Substitutions in an antibody Fv modelled against a DUF4237 protein

The target was a DUF4237 domain-containing protein from an unclassified Corynebacterium, or possibly one domain of it. The site comprised a set of strands and the neighbouring loops, with charged and hydrophobic side chains intermixed.

Target sequence: MMKDLPEGKVLDRIGNLNGKFLGDAGDSFPMRSMHPDRPFEKYTKVVRTDKPLPDDIRVRFGEIAPAFEQPGGGTQYIFERITGIGKNGPEVELVSLQELIKLKIFRKVV

Starting Fv: VH: QVQLQQSGPGLVKPSGTLSLTCAVSGASDPDDFRWSWVRQSPGRGLEWIGGIDDDGFTFYSPSLKSRVTMSVDQPKNQFSLHLTSVTAADTAVYYCARQEDDIAYWGQGTLVTVSS VL: DIQLTQSPSSLSVSVGDRVTITCRASQAAGFNLAWYQQKPGKAPKLLLYAIYVHHSGVPSRFSGSGSGTDFTLTISSLQPEDFATYYCQHWSGRMFFGGGTKVEIK

Computed backbone of the complex, before any changes:
């Protein structure tokens, strides 16, 4: 199933902007399997703009695994760039949050 | 490129303390990394021992938690393992690993034998 | 905690064969699944991360697929240097490894 994200969808990330795994900002921290005692210092929230995804970029989503005695079940997102066609189908690389912002697919939320 | 070099004794007496150090050179990301120790033995396969994240948060395997201590010396880019009260079951090849983003880099491995 | 079960535990195969190795997670693993190759006396070497993304320098004959709880590593045409043990790995603050699959010469 190929899905795009609607304009206004809010994603987030705990970690620096070079990371490639994004969370759903609407999911609770237990749904993201965050350790309950861990402080986090690097947090970025972004919102999907109205810019269409480039033809070579696509989004995938998946369910977050349980960890740290937390249930998981929240949504994790990755963005792929197609780098070529291999013997077993398209070959891809992951697109960082920093690049998604540079491409104006997302903008930071203050 | 990120390179990990392990050091420490390969022979430890029963009831003693296993101590290993891992030094990183060429590290590229000071803000988003994770250190881990992993060991490997014929009977257990690859077994995660514990780790420390870039913000200093430390977590250990529940089965080893009572005997394990890890530390980071940030100025020296060194990551250490101490495992106390060792028995023959702790004989294994010990690896340090450093994950930056999605990529894990591994040390060369140290065979540690627990024997009198 | 998530558990990873690999199958088969070993394979006897010939150069040129197509090899398929499966990894089953006890719960959905998201995209946090990697495949490693390990040769005797060496540290594990990353092949694929995020289920199907090639690490630098990994030949195109290696491919990954799967989602949810079921994941597969495929070697489309086995080469002599591919005889090794293969592990799946999940990370979520902790590292979890499959039991390994030894690929041997028939």
């Amino acid at each position: 199933m190929m899905k795009d994200l609607p304009e206004g969808k809010v994603l987030d990330r705990i970690g620096n902007l070079n990371g490639k795994f994004l969370g759903d900002a609407g999911d609770s921290f237990p749904m993201r399997s965050m350790h309950p005692d861990r402080p986090f210092e690097k947090y970025t929230k972004v919102v999907r703009t109205d810019k269409p995804l480039p033809d070579d970029i696509r989004v995938r989503f998946g369910e977050i695994a349980p960890a740290f005695e937390q249930p998981g079940g929240g949504t994790q997102y990755i963005f792929e760039r197609i780098t070529g066609i291999g013997k077993n189908g398209p070959e891809v690389e992951l697109v960082s949050l920093q690049e998604l912002i540079k491409l104006k697919i997302f903008r930071k939320v203050v | 490129q990120v390179q990990l070099q392990q050091s420490g004794p390969g022979l430890v007496k029963p009831s003693g303390t296993l101590s290993l150090t891992c030094a990183v050179s060429g590290a590229s990301d000071p803000d988003d990394f994770r250190w881990s120790w992993v060991r490997q033995s014929p009977g257990r396969g690859l077994e995660w021992i514990g780790g420390i994240d870039d913000d200093g948060f430390t977590f250990y395997s529940p089965s080893l938690k009572s005997r394990v201590t890890m530390s980071v010396d940030q100025p020296k880019n060194q990551f250490s393992l101490h495992l106390t009260s060792v028995t023959a079951a702790d004989t294994a090849v010990y690896y340090c690993a450093r994950q930056e983003d999605d990529i894990a880099y591994w040390g060369q491995g140290t065979l540690v034998t627990v024997s009198s | 905690d998530i558990q990873l079960t690999q199958s088969p535990s070993s394979l006897s195969v010939s150069v040129g064969d197509r090899v398929t190795i499966t990894c089953r997670a006890s719960q959905a693993a998201g995209f946090n699944l990697a495949w490693y190759q390990q040769k005797p006396g060496k540290a594990p070497k990353l092949l694929l991360y995020a289920i199907y993304v090639h690490h630098s320098g990994v030949p195109s004959r290696f491919s990954g697929s799967g989602s949810g709880t079921d994941f597969t590593l495929t070697i489309s045409s086995l080469q002599p240097e591919d005889f090794a043990t293969y592990y799946c790995q999940h990370w979520s603050g902790r590292m979890f490894f499959g039991g390994g699959t030894k690929v041997e010469i028939k």

Binder residues are marked HC (heavy chain) or LC (light chain) and numbered sequentially along each chain; unmarked residues belong to the target. In the starting design, the HC faced Arg13, Asn16, His35, Arg38 and Phe68, the LC faced Arg60, Glu63, Gln76 and Glu80, and both reached Phe21. All structures and binding outcomes came from computational prediction, and none was measured. Each step was compared with the working design, the best found up to that point.

1. LC Asn32Arg replaced a CDR-L1 residue that hydrogen-bonded to Gln76. The variant was predicted to be a worse binder and was set aside. Arginine packed against Phe21 but gave up the hydrogen bond, suggesting that a short amide suited Gln76 better than a long cation.

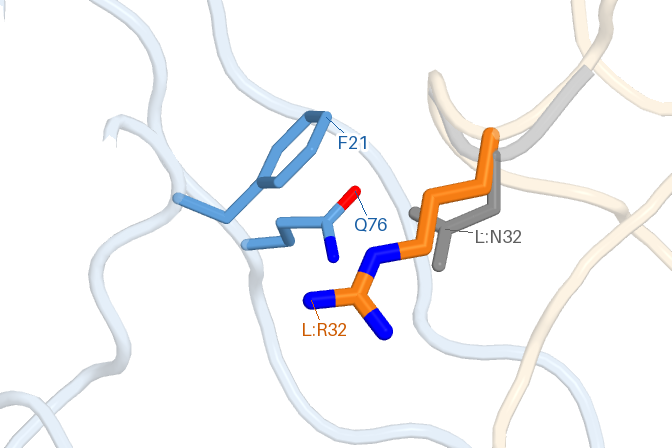
LC Asn32Arg beside Phe21 and Gln76, with the old side chain gray, the new one orange and target residues blue. In every panel, a dashed line is a polar contact in that particular model; the text follows the consensus of the predictions, so the two can differ.

2. HC Asp32Gly removed a CDR-H1 side chain that formed a salt bridge with Arg13 and packed on Asn16. Relative to the working design, it gave a roughly equivalent binder in the prediction and was not adopted. Glycine only grazed Asn16, while HC Phe57 gained contact with Asp37 and Pro39. The salt bridge apparently added little, or its loss was offset.

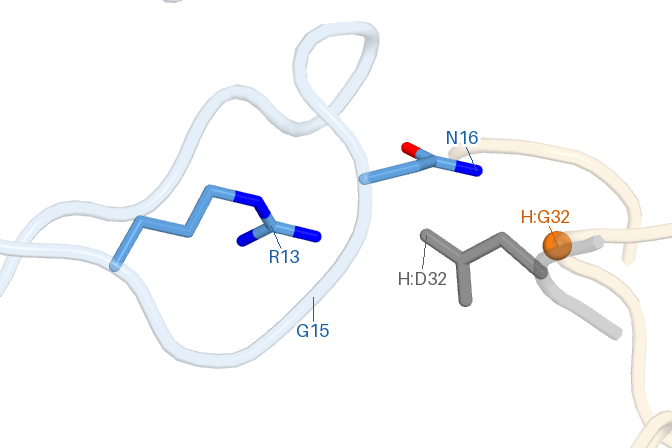
HC Asp32Gly with Arg13, Gly15 and Asn16.

3. LC Gly30Arg altered a CDR-L1 residue whose backbone hydrogen-bonded to that of Glu63. Its predicted binding fell below that of the working design. Arginine reached Ile64, Gln76 and the backbone of target Arg32, but the Fv shifted, and HC Asp53 lost its salt bridge with Arg38. Accommodating a side chain here probably disturbed the wider fit, despite new salt bridges elsewhere.

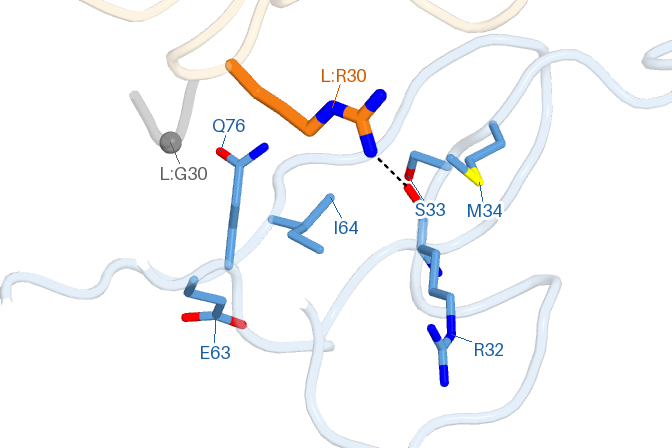
LC Gly30Arg with target Arg32, Glu63, Ile64 and Gln76.

4. LC Phe31Ile exchanged a CDR-L1 ring that packed against Phe21, Arg60, Phe61, Gln76 and Ile78. It was predicted to enhance affinity and entered the working design. Isoleucine kept this packing except at Phe61, while LC Tyr52 and the backbone of LC Ala50 bonded to Arg60, and LC Tyr49 met Leu94. The smaller hydrophobe may have let CDR-L2 settle closer to the strands.

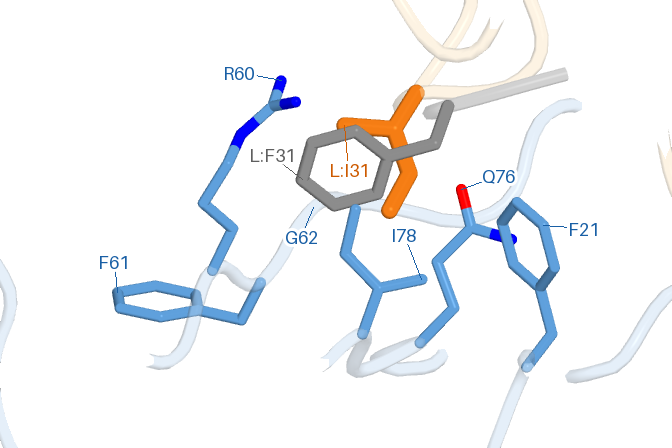
LC Phe31Ile among Phe21, Arg60, Phe61, Gln76 and Ile78.

5. HC Phe57Thr replaced the CDR-H2 ring lying against His35, Asp37 and Arg38. The result was a far worse predicted binder and was discarded. The Fv could not be placed with confidence, so no new contacts could be read. Threonine presumably could not cover this loop as a broad ring did.

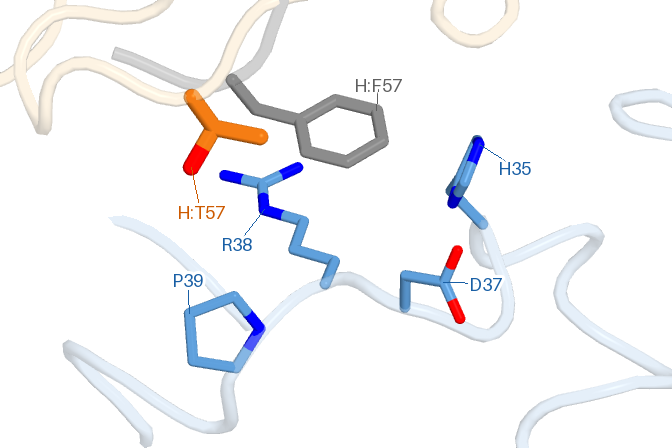
HC Phe57Thr near His35, Asp37, Arg38 and Pro39.

6. LC Gly93Glu added a side chain in CDR-L3, where glycine had only brushed Phe68. It made the Fv a much poorer binder in the model and was rejected. Glutamate packed on Met34 and Phe68, bonded to the His35 backbone and paired with Arg38, but HC Asp55 lost its own salt bridge to that arginine. The new contacts seemed to come at the expense of existing ones.

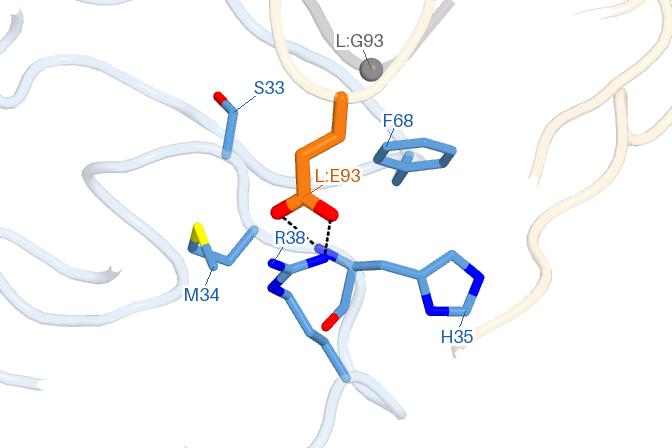
LC Gly93Glu with Met34, His35, Arg38 and Phe68.

7. LC Tyr52Asp changed a CDR-L2 residue that hydrogen-bonded to Arg60 and Glu80 and packed on both and on Val92. Its computed binding lay far below that of the working design. Aspartate formed a salt bridge with Arg60 but sat close to Glu80. Repulsion and lost packing probably outweighed the ion pair, whereas neutral tyrosine could engage both charges.

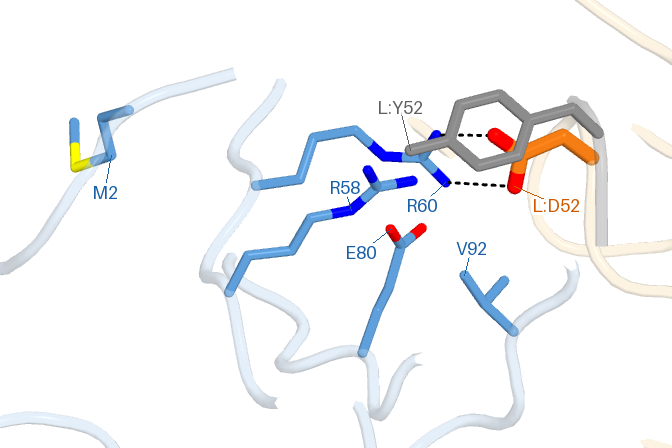
LC Tyr52Asp facing Arg60, Glu80 and Val92.

8. LC Ala29Ile enlarged a CDR-L1 residue in marginal contact with Glu63 and Ala65. It was expected to enhance affinity and was carried forward. Isoleucine touched the same residues just as lightly, so the contacts did not explain the gain; firmer support of the loop was one possibility.

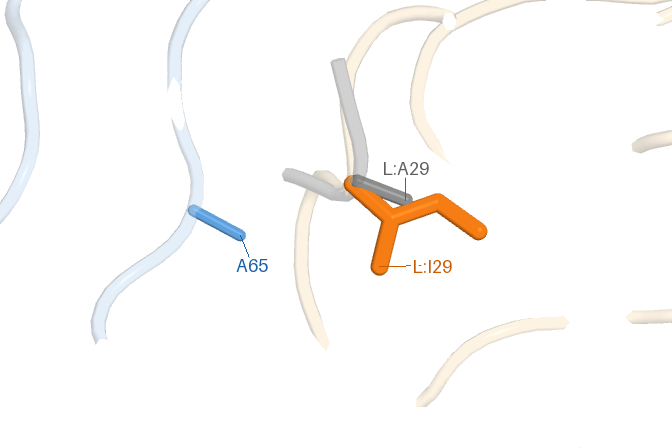
LC Ala29Ile near Ala65.

9. HC Asp102Glu lengthened a CDR-H3 residue that packed on Phe21. The prediction indicated a worse binder, and aspartate was retained. Glutamate had the same charge and still packed on Phe21, leaving no evident cause in the contacts.

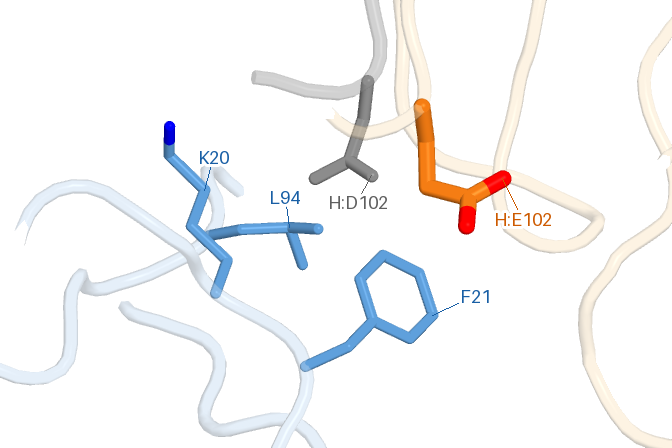
HC Asp102Glu with Lys20, Phe21 and Leu94.

10. HC Phe57Thr was tried again on the updated working design, where the ring touched His35, Arg38 and Phe68. It produced a much poorer predicted binder and was dropped. Threonine made no consistent contact, HC Asp53 stopped packing on Arg38, and LC Asn32 lost its bond to Gln76. As in step 5, the ring appeared to help seat the whole Fv.

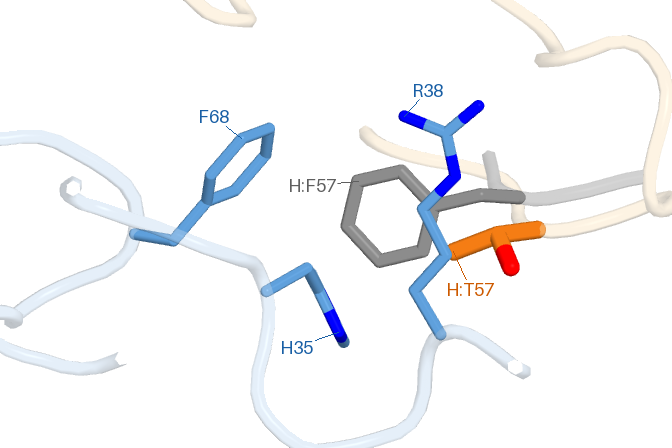
HC Phe57Thr near His35, Arg38 and Phe68.

11. LC Asn32Asp exchanged the amide bonded to Gln76 for a carboxylate of similar size. Modelled binding fell far below that of the working design. Aspartate scarcely reached Gln76, and the HC Asp31 backbone lost its bond to Lys42. Together with step 1, this suggested that the position needed a short, neutral hydrogen-bonding group.

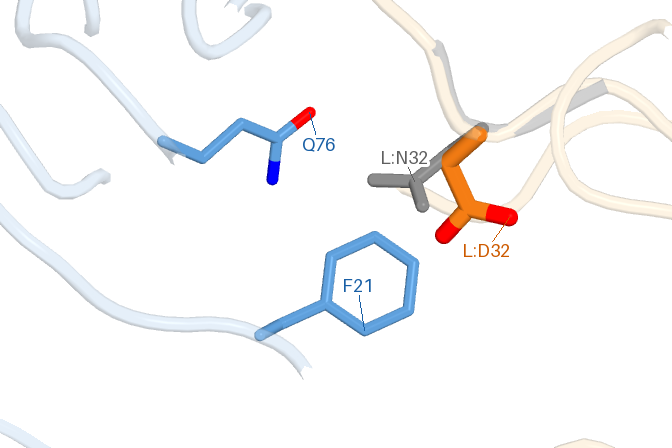
LC Asn32Asp beside Phe21 and Gln76.

12. LC Gly93Ser placed a small side chain where glycine lightly touched Ala67 and Phe68. It was predicted to reduce affinity greatly and was not kept. No reliable binding geometry emerged. Since both serine and glutamate fared badly, the loop may have required glycine's small size or backbone freedom.

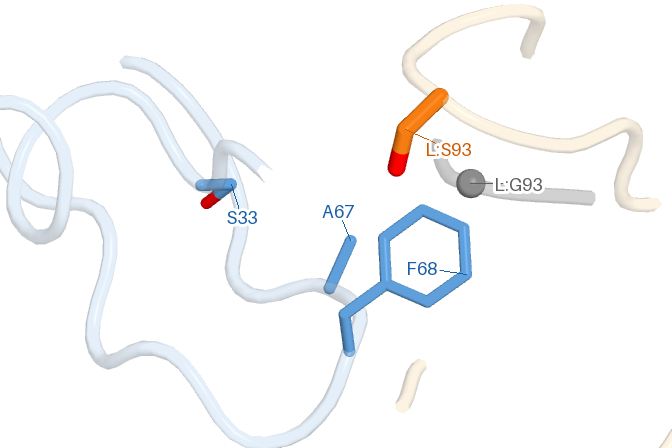
LC Gly93Ser near Ser33, Ala67 and Phe68.

13. HC Pro30Glu replaced a CDR-H1 residue with no persistent target contact. The variant was predicted to be a better binder and became the working design. The glutamate's backbone hydrogen-bonded to Asn16, while HC Asp32 gained packing on Gly15 and a bond to the Asn16 backbone. Glutamate formed no salt bridge, so the benefit plausibly came from a better-seated loop.

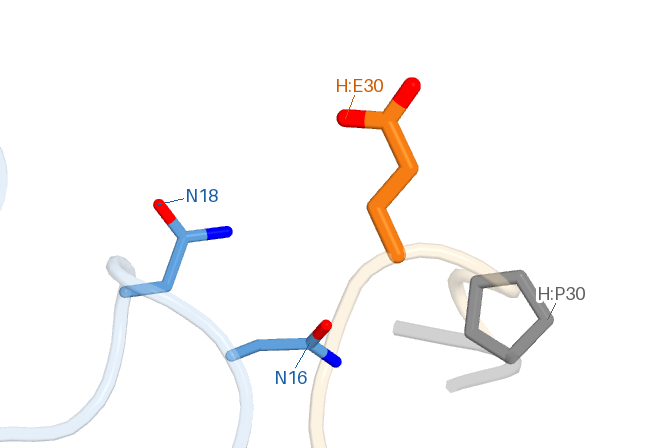
HC Pro30Glu with Asn16 and Asn18, the earlier binder superimposed on the new pose.

14. HC Glu30Tyr changed that same residue, with its backbone bond to Asn16. Relative to the working design, it gave a far poorer computed binder and was rejected. Tyrosine packed on Asn16 and Asn18, but the backbone bond disappeared, as did HC Asp32 packing on Gly15 and HC Phe57 packing on Phe68. Removing proline was thus apparently insufficient, and the bulky ring may have displaced the loop.

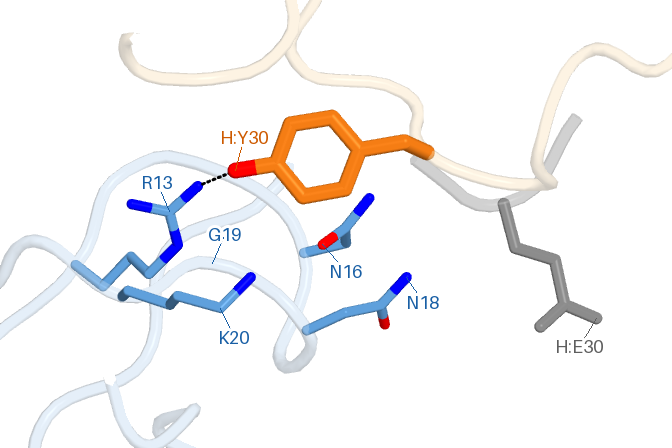
HC Glu30Tyr with Asn16 and Asn18, the earlier binder superimposed on the new pose.

15. LC Gly30Asn altered a glycine that by then made only faint contact with Glu63. The prediction placed it far below the working design. Asparagine packed on Gly62 and bonded to the Glu63 backbone, but LC Ser92 lost its bond to the Pro66 backbone, and the LC Ser60 backbone its bond to Asn88. As with arginine, local gains seemed to unsettle contacts elsewhere.

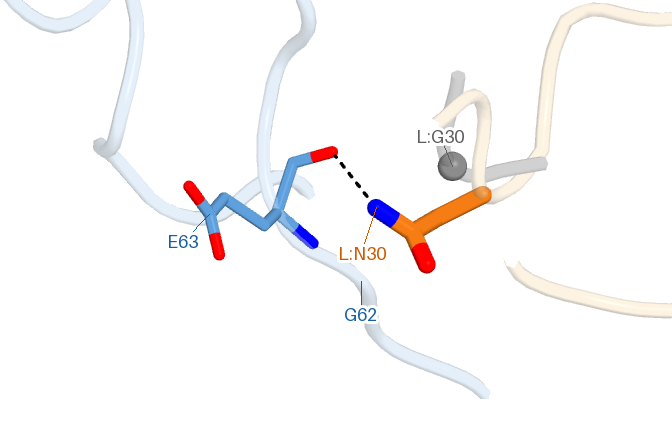
LC Gly30Asn beside Gly62 and Glu63.

The best design overall, reached at step 13, combined LC Phe31Ile, LC Ala29Ile and HC Pro30Glu. It was predicted to bind far better than the starting Fv, with a confidently modelled interface.

Final Fv: VH: QVQLQQSGPGLVKPSGTLSLTCAVSGASDEDDFRWSWVRQSPGRGLEWIGGIDDDGFTFYSPSLKSRVTMSVDQPKNQFSLHLTSVTAADTAVYYCARQEDDIAYWGQGTLVTVSS VL: DIQLTQSPSSLSVSVGDRVTITCRASQAIGINLAWYQQKPGKAPKLLLYAIYVHHSGVPSRFSGSGSGTDFTLTISSLQPEDFATYYCQHWSGRMFFGGGTKVEIK

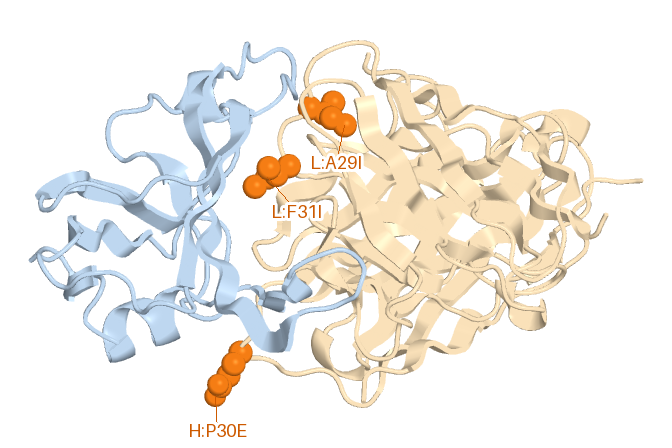
The final complex, with the target pale blue, the binder pale orange and side chains differing from the start as orange spheres.

Against this target, the predictions favored a compact hydrophobe at LC 31 over Phe21, Arg60 and Ile78, with isoleucine also at LC 29. They favored tyrosine at LC 52 across Arg60 and Glu80, a neutral amide at LC 32 for Gln76, and an aromatic ring at HC 57 against His35, Arg38 and Phe68. Glutamate was preferred at HC 30, near Asn16, and aspartate at HC 102. HC Asp53 and Asp55 paired with Arg38, although neither was varied. The changes to avoid were side chains on the glycines at LC 30 and 93, charges at LC 32, an acid beside Glu80, a small polar residue at HC 57 and a bulky ring at HC 30. New local contacts were generally disfavored when they cost established ones elsewhere.